Q: What chemical problem does this site on a bacterial plasmid stabilization protein pose for an antibody?

A: Its helices mix hydrophobic side chains with glutamates, beside a strand with exposed backbone. An antibody must cover the oily patches while leaving the polar groups with partners or water. All structures and binding changes here are computed, and none comes from an experiment.

Q: The target sequence is: MKHIIVHSEAELELWQAVEYYEAKRVGLGLNLEQEVSHALADIQEAPDRWPKRSYGTICRLLRRFPYAIYYLEVQDVTWVVAVAHTSRRPYYWRNRMKSNI

The starting Fv, numbered sequentially along each chain, is: VH: EVQLQQSGTVLARPGTSVKMSCKASGYTSFYPFQHWVKQRPGQGLEWIGSINLVEGETNYKQKFKGKAKLTAVTSASTAYMEVNSLTNEDSAVYYCTRREELFRFQYWGQGTLVTVSA VL: DIQMTQTTSSLSASLGDRVTIGCRASQDASIRLNWYQQKPDGAVRLLIYYASNLQSGVPSRFSGSGSGTHFSLTISNLEQEDIGTYFCHQGRPEKPTFGSGTKLEIK

Here is the predicted structure of the unmutated complex.
């Protein structure tokens, strides 16, 4: 359907989270990566299934980790702007929405 | 299955430029970066840089800034790398590669051999 | 930047041997540490990711171990098709780096 594009700073957040959990226990970072990949595939299939938030974004909470995926539908793509720890300030990723997309 | 098809061997003279291509098929990754890697004869692999095929953002290893230029035609699923001001040091095989997941390159092109000689 | 060091540049072994190739990172690289095989014709494929996970389609005679800054790739029951050059790699998204490679030859 629509192509999913992960913002480079969202990818960096995921990378840092994966490293953090892998340092806690071998394989835990891989579990996080797999859950995110599964969630992105689900979002691609049905992007409107999850709760809407401010600025036109949609939020999907991960099941096993305290992270949420924030994304929005922009023209022909699903734009993932953040892989955010749930305790971070709301909308800290707001400036990422100023993209050339 | 994802396949990366690279352009053919190039024979070039010092001081000129070469532009090579990498065409992707079957690609479905969420991380739209096309990476490029250099390998001189008998040497190891050296990362050159990457281009975001959607945003156009480029990231270069410092030594390749100004030396390599990455571009893309997203509608053709094709990335390009131009290497300018060629010297013997630029004689190498150049690979394009992509990630499906974080941290690892799962898909590799067959390589483009560039030979620079007077 | 994280430098990847493979001190053994070439290695000769016999069919059926068990071979171990080492890699050292200048900083902790555990989750980012991958191994690639480059065949004599230049073809490159991923073998091991995240230090010890076998990539789908890779024979189980390949295994990876190590953590922190010291890593190794082991090939058990060496076969003729295992001739090639082996590279470790740390996959930091914006600054990936590779080891210099270890060329494996069959006696």
């Amino acid at each position: 359907m629509k192509h999913i594009i992960v913002h480079s700073e969202a990818e960096l957040e995921l990378w840092q989270a994966v490293e953090y959990y892998e340092a806690k226990r071998v394989g835990l970072g891989l579990n996080l990566e797999q859950e995110v990949s599964h969630a992105l595939a689900d979002i691609q299939e049905a992007p409107d299934r999850w709760p809407k938030r401010s600025y036109g974004t949609i939020c999907r909470l991960l099941r096993r980790f305290p992270y949420a995926i924030y994304y929005l539908e922009v023209q022909d793509v699903t734009w993932v702007v953040a892989v955010a720890h749930t305790s971070r300030r709301p909308y800290y990723w707001r400036n990422r929405m100023k993209s050339n997309i | 299955e994802v396949q990366l098809q690279q352009s053919g061997t190039v024979l070039a003279r010092p001081g000129t430029s070469v532009k090579m291509s990498c065409k992707a098929s079957g690609y479905t990754s969420f991380y739209p970066f096309q990476h490029w890697v250099k390998q001189r004869p008998g040497q190891g692999l050296e990362w050159i840089g990457s281009i975001n095929l959607v945003e156009g953002e480029t990231n270069y290893k410092q030594k390749f800034k100004g030396k390599a230029k990455l571009t893309a035609v997203t509608s053709a699923s094709t990335a390009y790398m131009e290497v300018n001001s060629l010297t013997n040091e630029d004689s190498a095989v150049y690979y394009c590669t992509r990630r499906e997941e974080l941290f690892r390159f799962q898909y590799w092109g067959q390589g483009t051999l560039v030979t620079v000689s007077a | 930047d994280i430098q990847m060091t493979q001190t053994t540049s070439s290695l000769s072994a016999s069919l059926g041997d068990r071979v171990t190739i080492g890699c050292r990172a200048s900083q902790d690289a555990s989750i980012r540490l991958n191994w690639y095989q480059q065949k004599p014709d230049g073809a490159v494929r991923l073998l091991i990711y995240y230090a010890s996970n076998l990539q789908s389609g890779v024979p189980s005679r390949f295994s990876g171990s190590g953590s922190g800054t010291h890593f190794s790739l082991t090939i058990s029951n060496l076969e003729q098709e295992d001739i090639g050059t082996y590279f470790c790699h740390q996959g930091r998204p914006e600054k990936p780096t590779f080891g210099s490679g270890t060329k494996l030859e069959i006696k």

What does R to F at position 92, in light-chain CDR3, do?

A: It is predicted to leave binding about the same, so the start remains the reference, the best design so far. Both side chains lie against target W15, and the aromatic ring appears to offer no net advantage there.

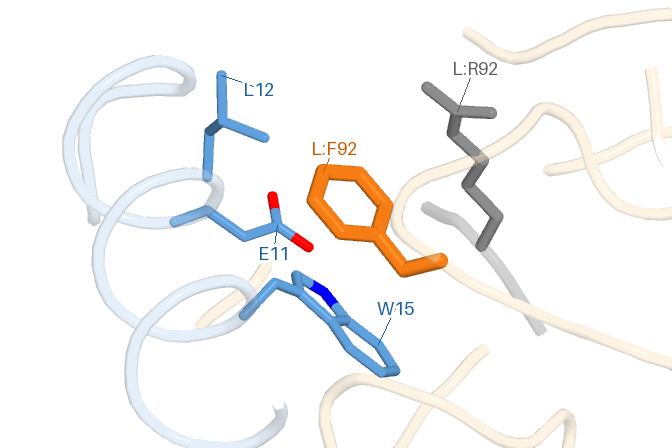
Light-chain R to F at position 92 with target E11, L12 and W15, showing the old side chain in gray, the new in orange and the target in blue. Dashes in these pictures mark polar contacts in a single prediction; the text follows the consensus of the predictions, so the two can differ.

Q: What about three heavy-chain mutations together: S to K at position 29, F to L at position 30 and E to G at position 101?

A: This variant is expected to be a much weaker binder. In the reference, heavy-chain S29 grazes target I4, F30 rests on target I4 and L40 and pairs its backbone with V6, and E101 hydrogen-bonds to target S37. The variant has no reliable modelled placement, and the blame cannot be divided.

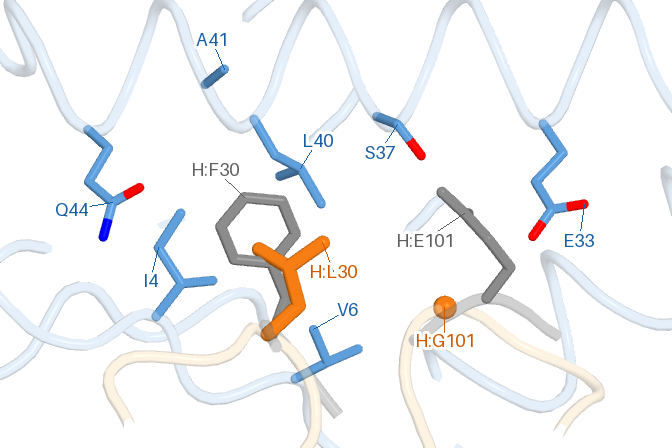
Heavy-chain F to L at position 30 and E to G at position 101, with target I4, V6, E33, S37 and L40.

Q: And R to T at position 99, in heavy-chain CDR3?

A: That is predicted to weaken binding greatly. Heavy-chain R99 forms a salt bridge with target E11, which a short, neutral threonine cannot reproduce. No dependable complex emerges, suggesting that this charge pair helps anchor the antibody.

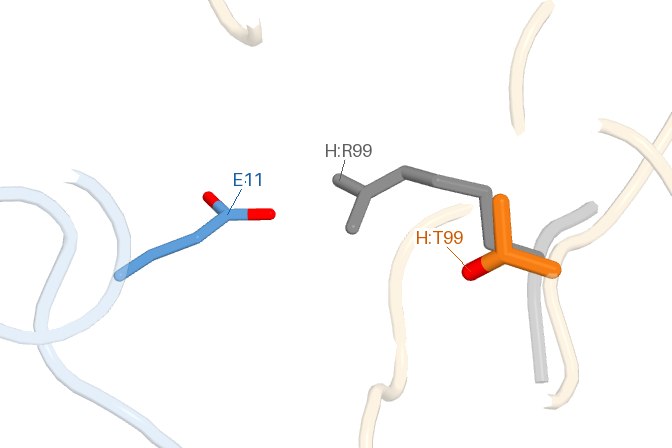
Heavy-chain R to T at position 99, with target E11.

Q: How does Y to F at position 31, in heavy-chain CDR1, fare?

A: It is expected to be a weaker binder. Phenylalanine keeps tyrosine's contacts with target V6 and E11 and adds L14, while heavy-chain V54 loses target I101. The hydroxyl may suit the polar surroundings of E11, but the contacts do not establish why.

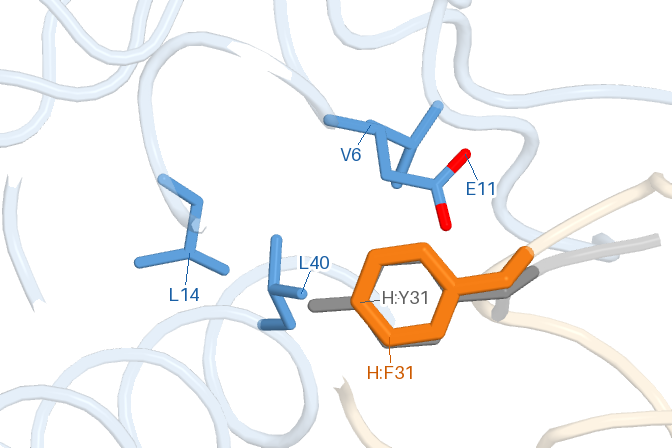
Heavy-chain Y to F at position 31, with target V6, E11 and L14.

Q: What of F to Y at position 30 in the same loop?

A: This is predicted to strengthen binding, and it becomes the reference. Either ring sits against target I4 and L40, with the backbone hydrogen bond to V6 intact. Heavy-chain F33 gains contact with target S8, and heavy-chain L102 loses target E11. The hydroxyl has no evident partner, so the gain is unexplained.

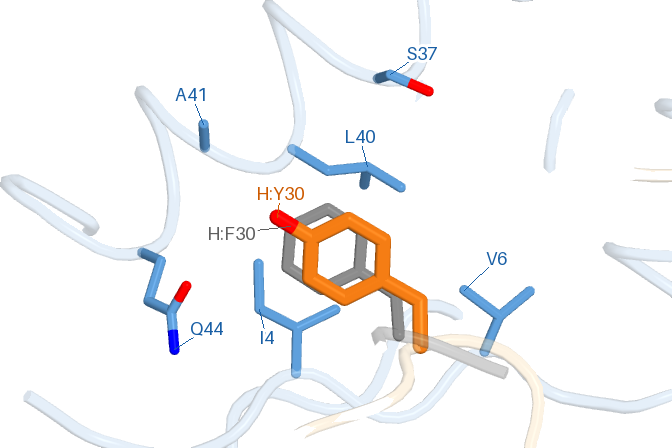
Heavy-chain F to Y at position 30, with target I4, V6 and L40.

Q: Suppose heavy-chain S to N at position 29 and Y to F at position 30 accompany light-chain R to G at position 32?

A: The combination is predicted to weaken binding. The two heavy-chain positions keep their contacts, but glycine in light-chain CDR1 gives up arginine's salt bridge to target E19 and supplies nothing in its place. That may contribute, as may undoing the favorable tyrosine.

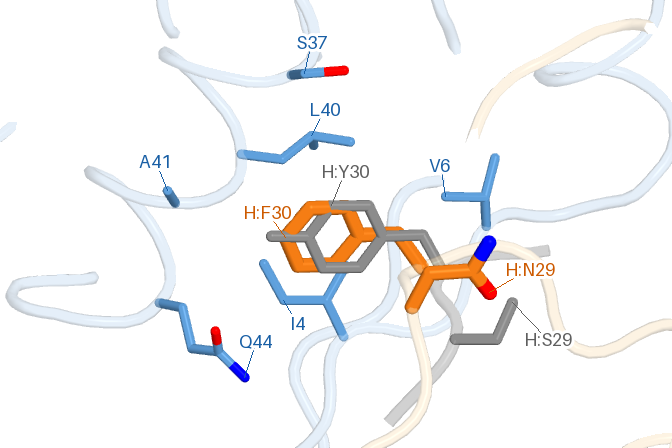
Heavy-chain Y to F at position 30 and S to N at position 29, with target I4, V6 and L40.

Q: What happens with F to W at position 33, in heavy-chain CDR1?

A: The variant is expected to be a stronger binder and takes over as the reference. Phenylalanine touches target S8, whereas tryptophan hydrogen-bonds to target E11. Its indole NH is a donor that phenylalanine lacks, which plausibly suits this carboxylate. Heavy-chain E55 also settles against target S8.

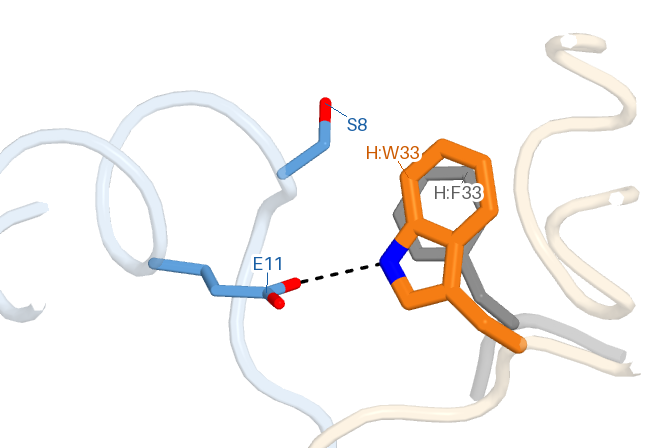
Heavy-chain F to W at position 33, with target S8 and E11.

Q: And G to L at position 91, in light-chain CDR3?

A: Predicted binding is essentially unchanged, and the reference stays. Glycine makes no lasting contact, and leucine only brushes target W15. Light-chain S30 gains a hydrogen bond to target E22 while heavy-chain R104 loses its salt bridge to target E33, so the effects may cancel.

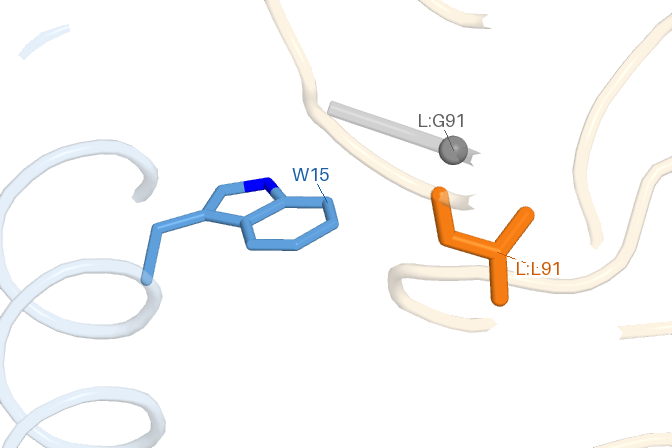
Light-chain G to L at position 91, with target W15.

Q: What does V to H at position 54, in heavy-chain CDR2, bring?

A: It is predicted neither to strengthen nor to weaken binding appreciably, so it is not kept. Histidine retains valine's packing against target I5, W79 and I101 and adds a hydrogen bond to target S99. That bond may merely repay the cost of shedding water.

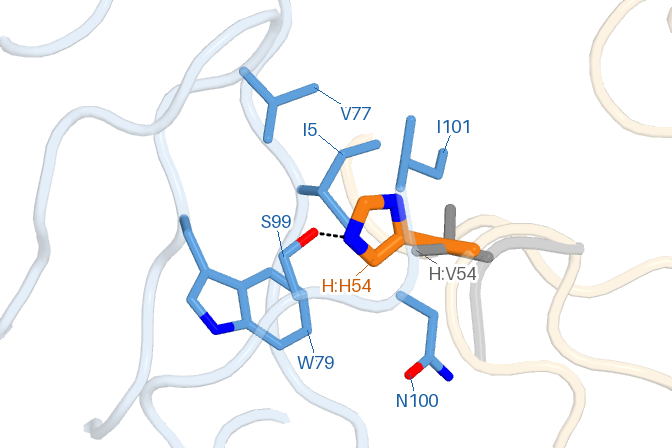
Heavy-chain V to H at position 54, with target I5, W79, S99 and I101.

Q: How about heavy-chain P to L at position 32, V to T at position 54 and F to W at position 103?

A: Together they are predicted to weaken binding sharply. In the reference, heavy-chain P32 and V54 both meet target I5, and heavy-chain F103 covers target W15 and V18. The variant cannot be placed with confidence. Altered loop shape or crowding is conceivable, but no single cause is isolated.

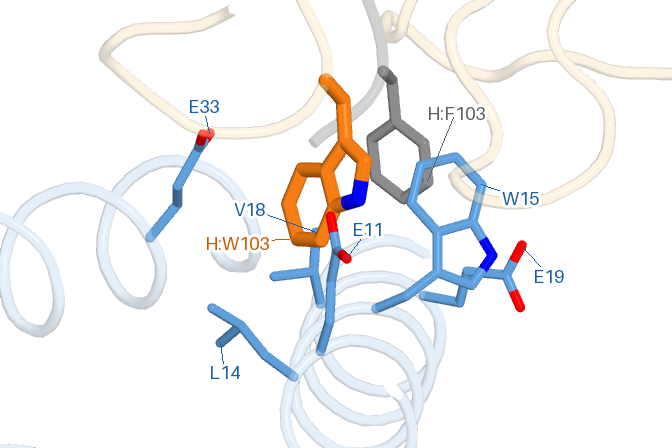
Heavy-chain F to W at position 103, with target L14, W15 and V18.

Q: What about heavy-chain Y to W at position 30?

A: This one is expected to be a weaker binder. Tryptophan preserves the contacts with target I4, V6 and L40 and extends to S37 and A41. However, heavy-chain T28, E101 and L102 lose packing against target H3, E33 and V18, respectively. The larger ring may nudge the antibody out of its fit.

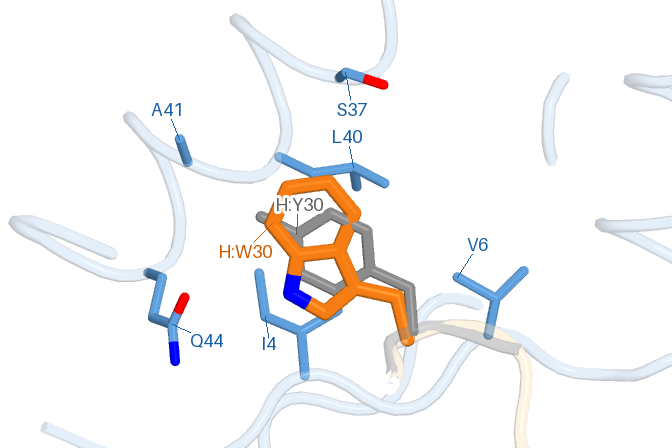
Heavy-chain Y to W at position 30, with target I4, V6, S37, L40 and A41.

Q: Take heavy-chain E to V at position 101, with light-chain R to H at position 32 and N to Y at position 53. What results?

A: A much weaker binder is expected. Valine loses glutamate's hydrogen bond to target S37 and only skims E33. Histidine trades the salt bridge with target E19 for packing on W15 and V18 and a bond to the W15 backbone. Tyrosine, where asparagine grazes target L30, packs against it and bonds to the G27 backbone. Heavy-chain E55 also loses target S8. The new contacts apparently fail to compensate, though no one mutation can be blamed.

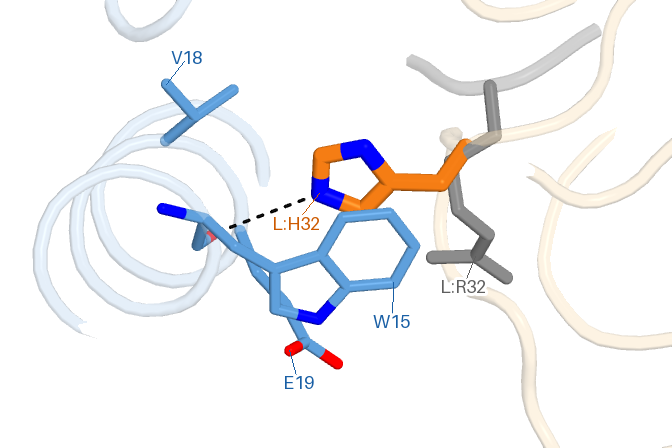
Light-chain R to H at position 32, with target W15, V18 and E19.

Q: And R to H at position 104, in heavy-chain CDR3?

A: Little change in binding is predicted, and the reference stands. Arginine forms a salt bridge with target E33, while histidine has no stable target contact. Unlike the bridge to target E11, this one seems dispensable.

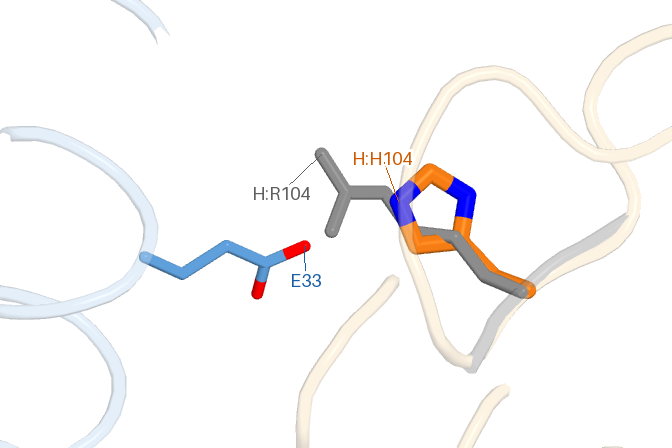
Heavy-chain R to H at position 104, with target E33.

Q: What follows from heavy-chain Y to Q at position 30, with light-chain Y to I at position 49 and Y to F at position 50?

A: This set is predicted to weaken binding greatly. Glutamine keeps target L40 and bonds to the S37 backbone, but loses I4 and the backbone pairing with V6. Isoleucine, in the framework, sits closer against target L30 than tyrosine does. Phenylalanine, in CDR2, touches target V18 and L30 but forfeits the hydrogen bond to E33. The antibody shifts, and heavy-chain W33 loses its bond to target E11. The individual effects remain entangled.

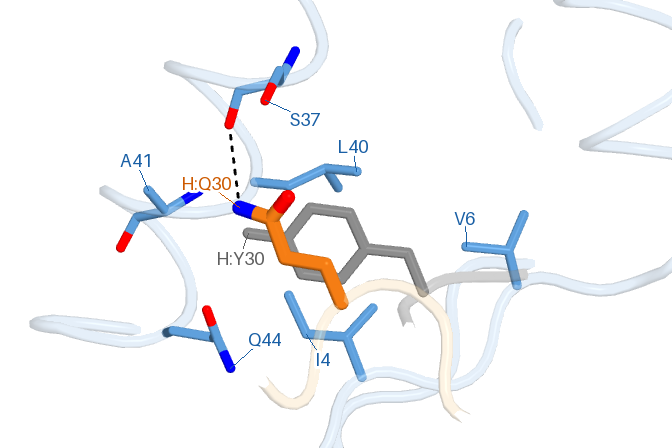
Heavy-chain Y to Q at position 30, with target I4, V6, S37 and L40.

Q: What does L to K at position 102, in heavy-chain CDR3, do?

A: It is predicted to weaken binding. Leucine nestles among target L14, W15, V18 and E33, with a backbone hydrogen bond to E33. Lysine only glances off E33. Despite the nearby glutamates, this spot appears to prefer a hydrophobic side chain to a positive charge.

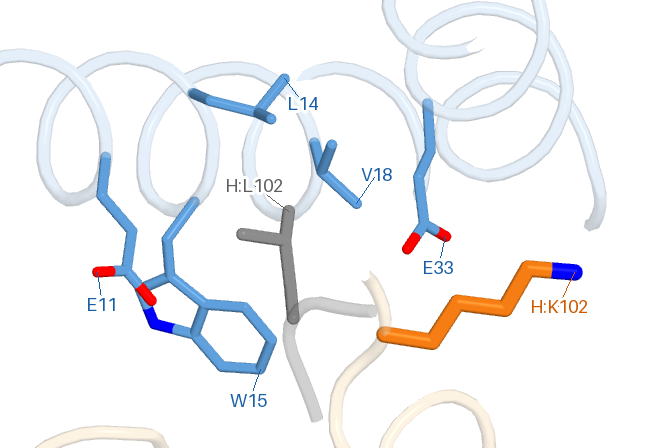
Heavy-chain L to K at position 102, with target L14, W15, V18 and E33.

Q: And heavy-chain E to G at position 101, with light-chain R to L at position 32 and G to L at position 91?

A: This variant is expected to be a stronger binder and becomes the reference. Glycine gives up the hydrogen bond to target S37 but removes a negative charge from beside target E33. Light-chain L32 replaces the salt bridge to target E19 with packing on W15 and E19, and light-chain L91 now also rests on W15. Less repulsion and better coverage of the tryptophan are plausible reasons. Yet that leucine at 91 is neutral alone, and the glycine also occurs in a much poorer variant, so credit belongs to the combination.

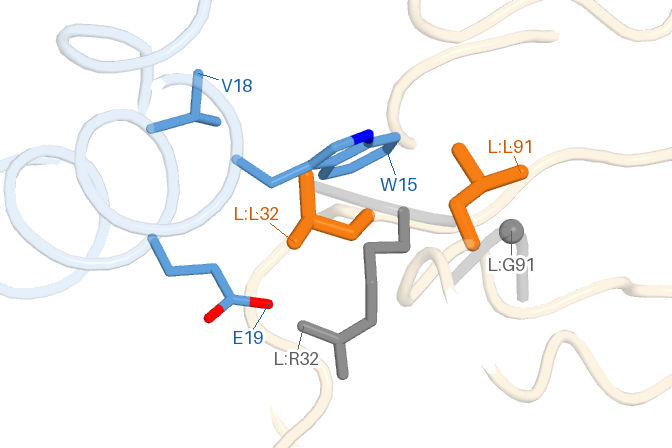
Light-chain R to L at position 32 and G to L at position 91, with target W15, V18 and E19.

Q: Which design is best overall?

A: That last variant, which is expected to be a far stronger binder than the start and has a confidently modelled interface. It carries heavy-chain Y30, W33 and G101 and light-chain L32 and L91.

Its sequence is: VH: EVQLQQSGTVLARPGTSVKMSCKASGYTSYYPWQHWVKQRPGQGLEWIGSINLVEGETNYKQKFKGKAKLTAVTSASTAYMEVNSLTNEDSAVYYCTRREGLFRFQYWGQGTLVTVSA VL: DIQMTQTTSSLSASLGDRVTIGCRASQDASILLNWYQQKPDGAVRLLIYYASNLQSGVPSRFSGSGSGTHFSLTISNLEQEDIGTYFCHQLRPEKPTFGSGTKLEIK

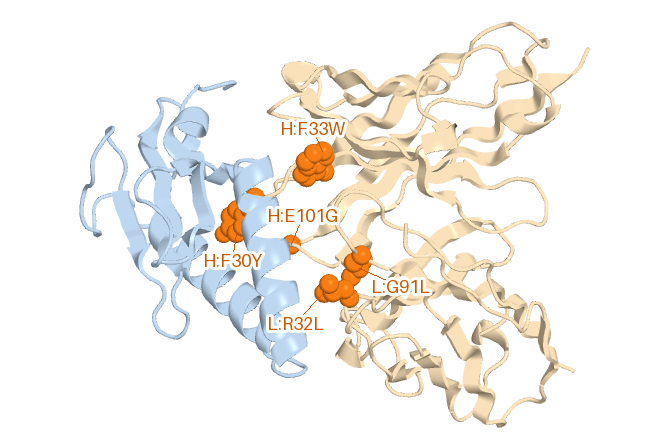
The whole final complex, with the target pale blue, the antibody pale orange and side chains that differ from the start as orange spheres.

Q: What does this target want from a binder?

A: On the heavy chain, the predictions favor tyrosine at 30 against target I4 and L40, with backbone pairing to V6, and tyrosine at 31. Target E11 is best served by heavy-chain arginine at 99 and a tryptophan donor at 33. Around target L14, W15 and V18 they favor hydrophobic cover, led by heavy-chain L102 with F103 beside it. Light-chain leucines at 32 and 91 are favored as a set with heavy-chain glycine at 101.

They disfavor, on the heavy chain, tryptophan at 30, phenylalanine at 31, threonine at 99 and lysine at 102. Added contacts alone are a poor guide, and salt bridges differ in worth: the one to target E33 appears expendable, while the predictions strongly favor keeping the one to E11.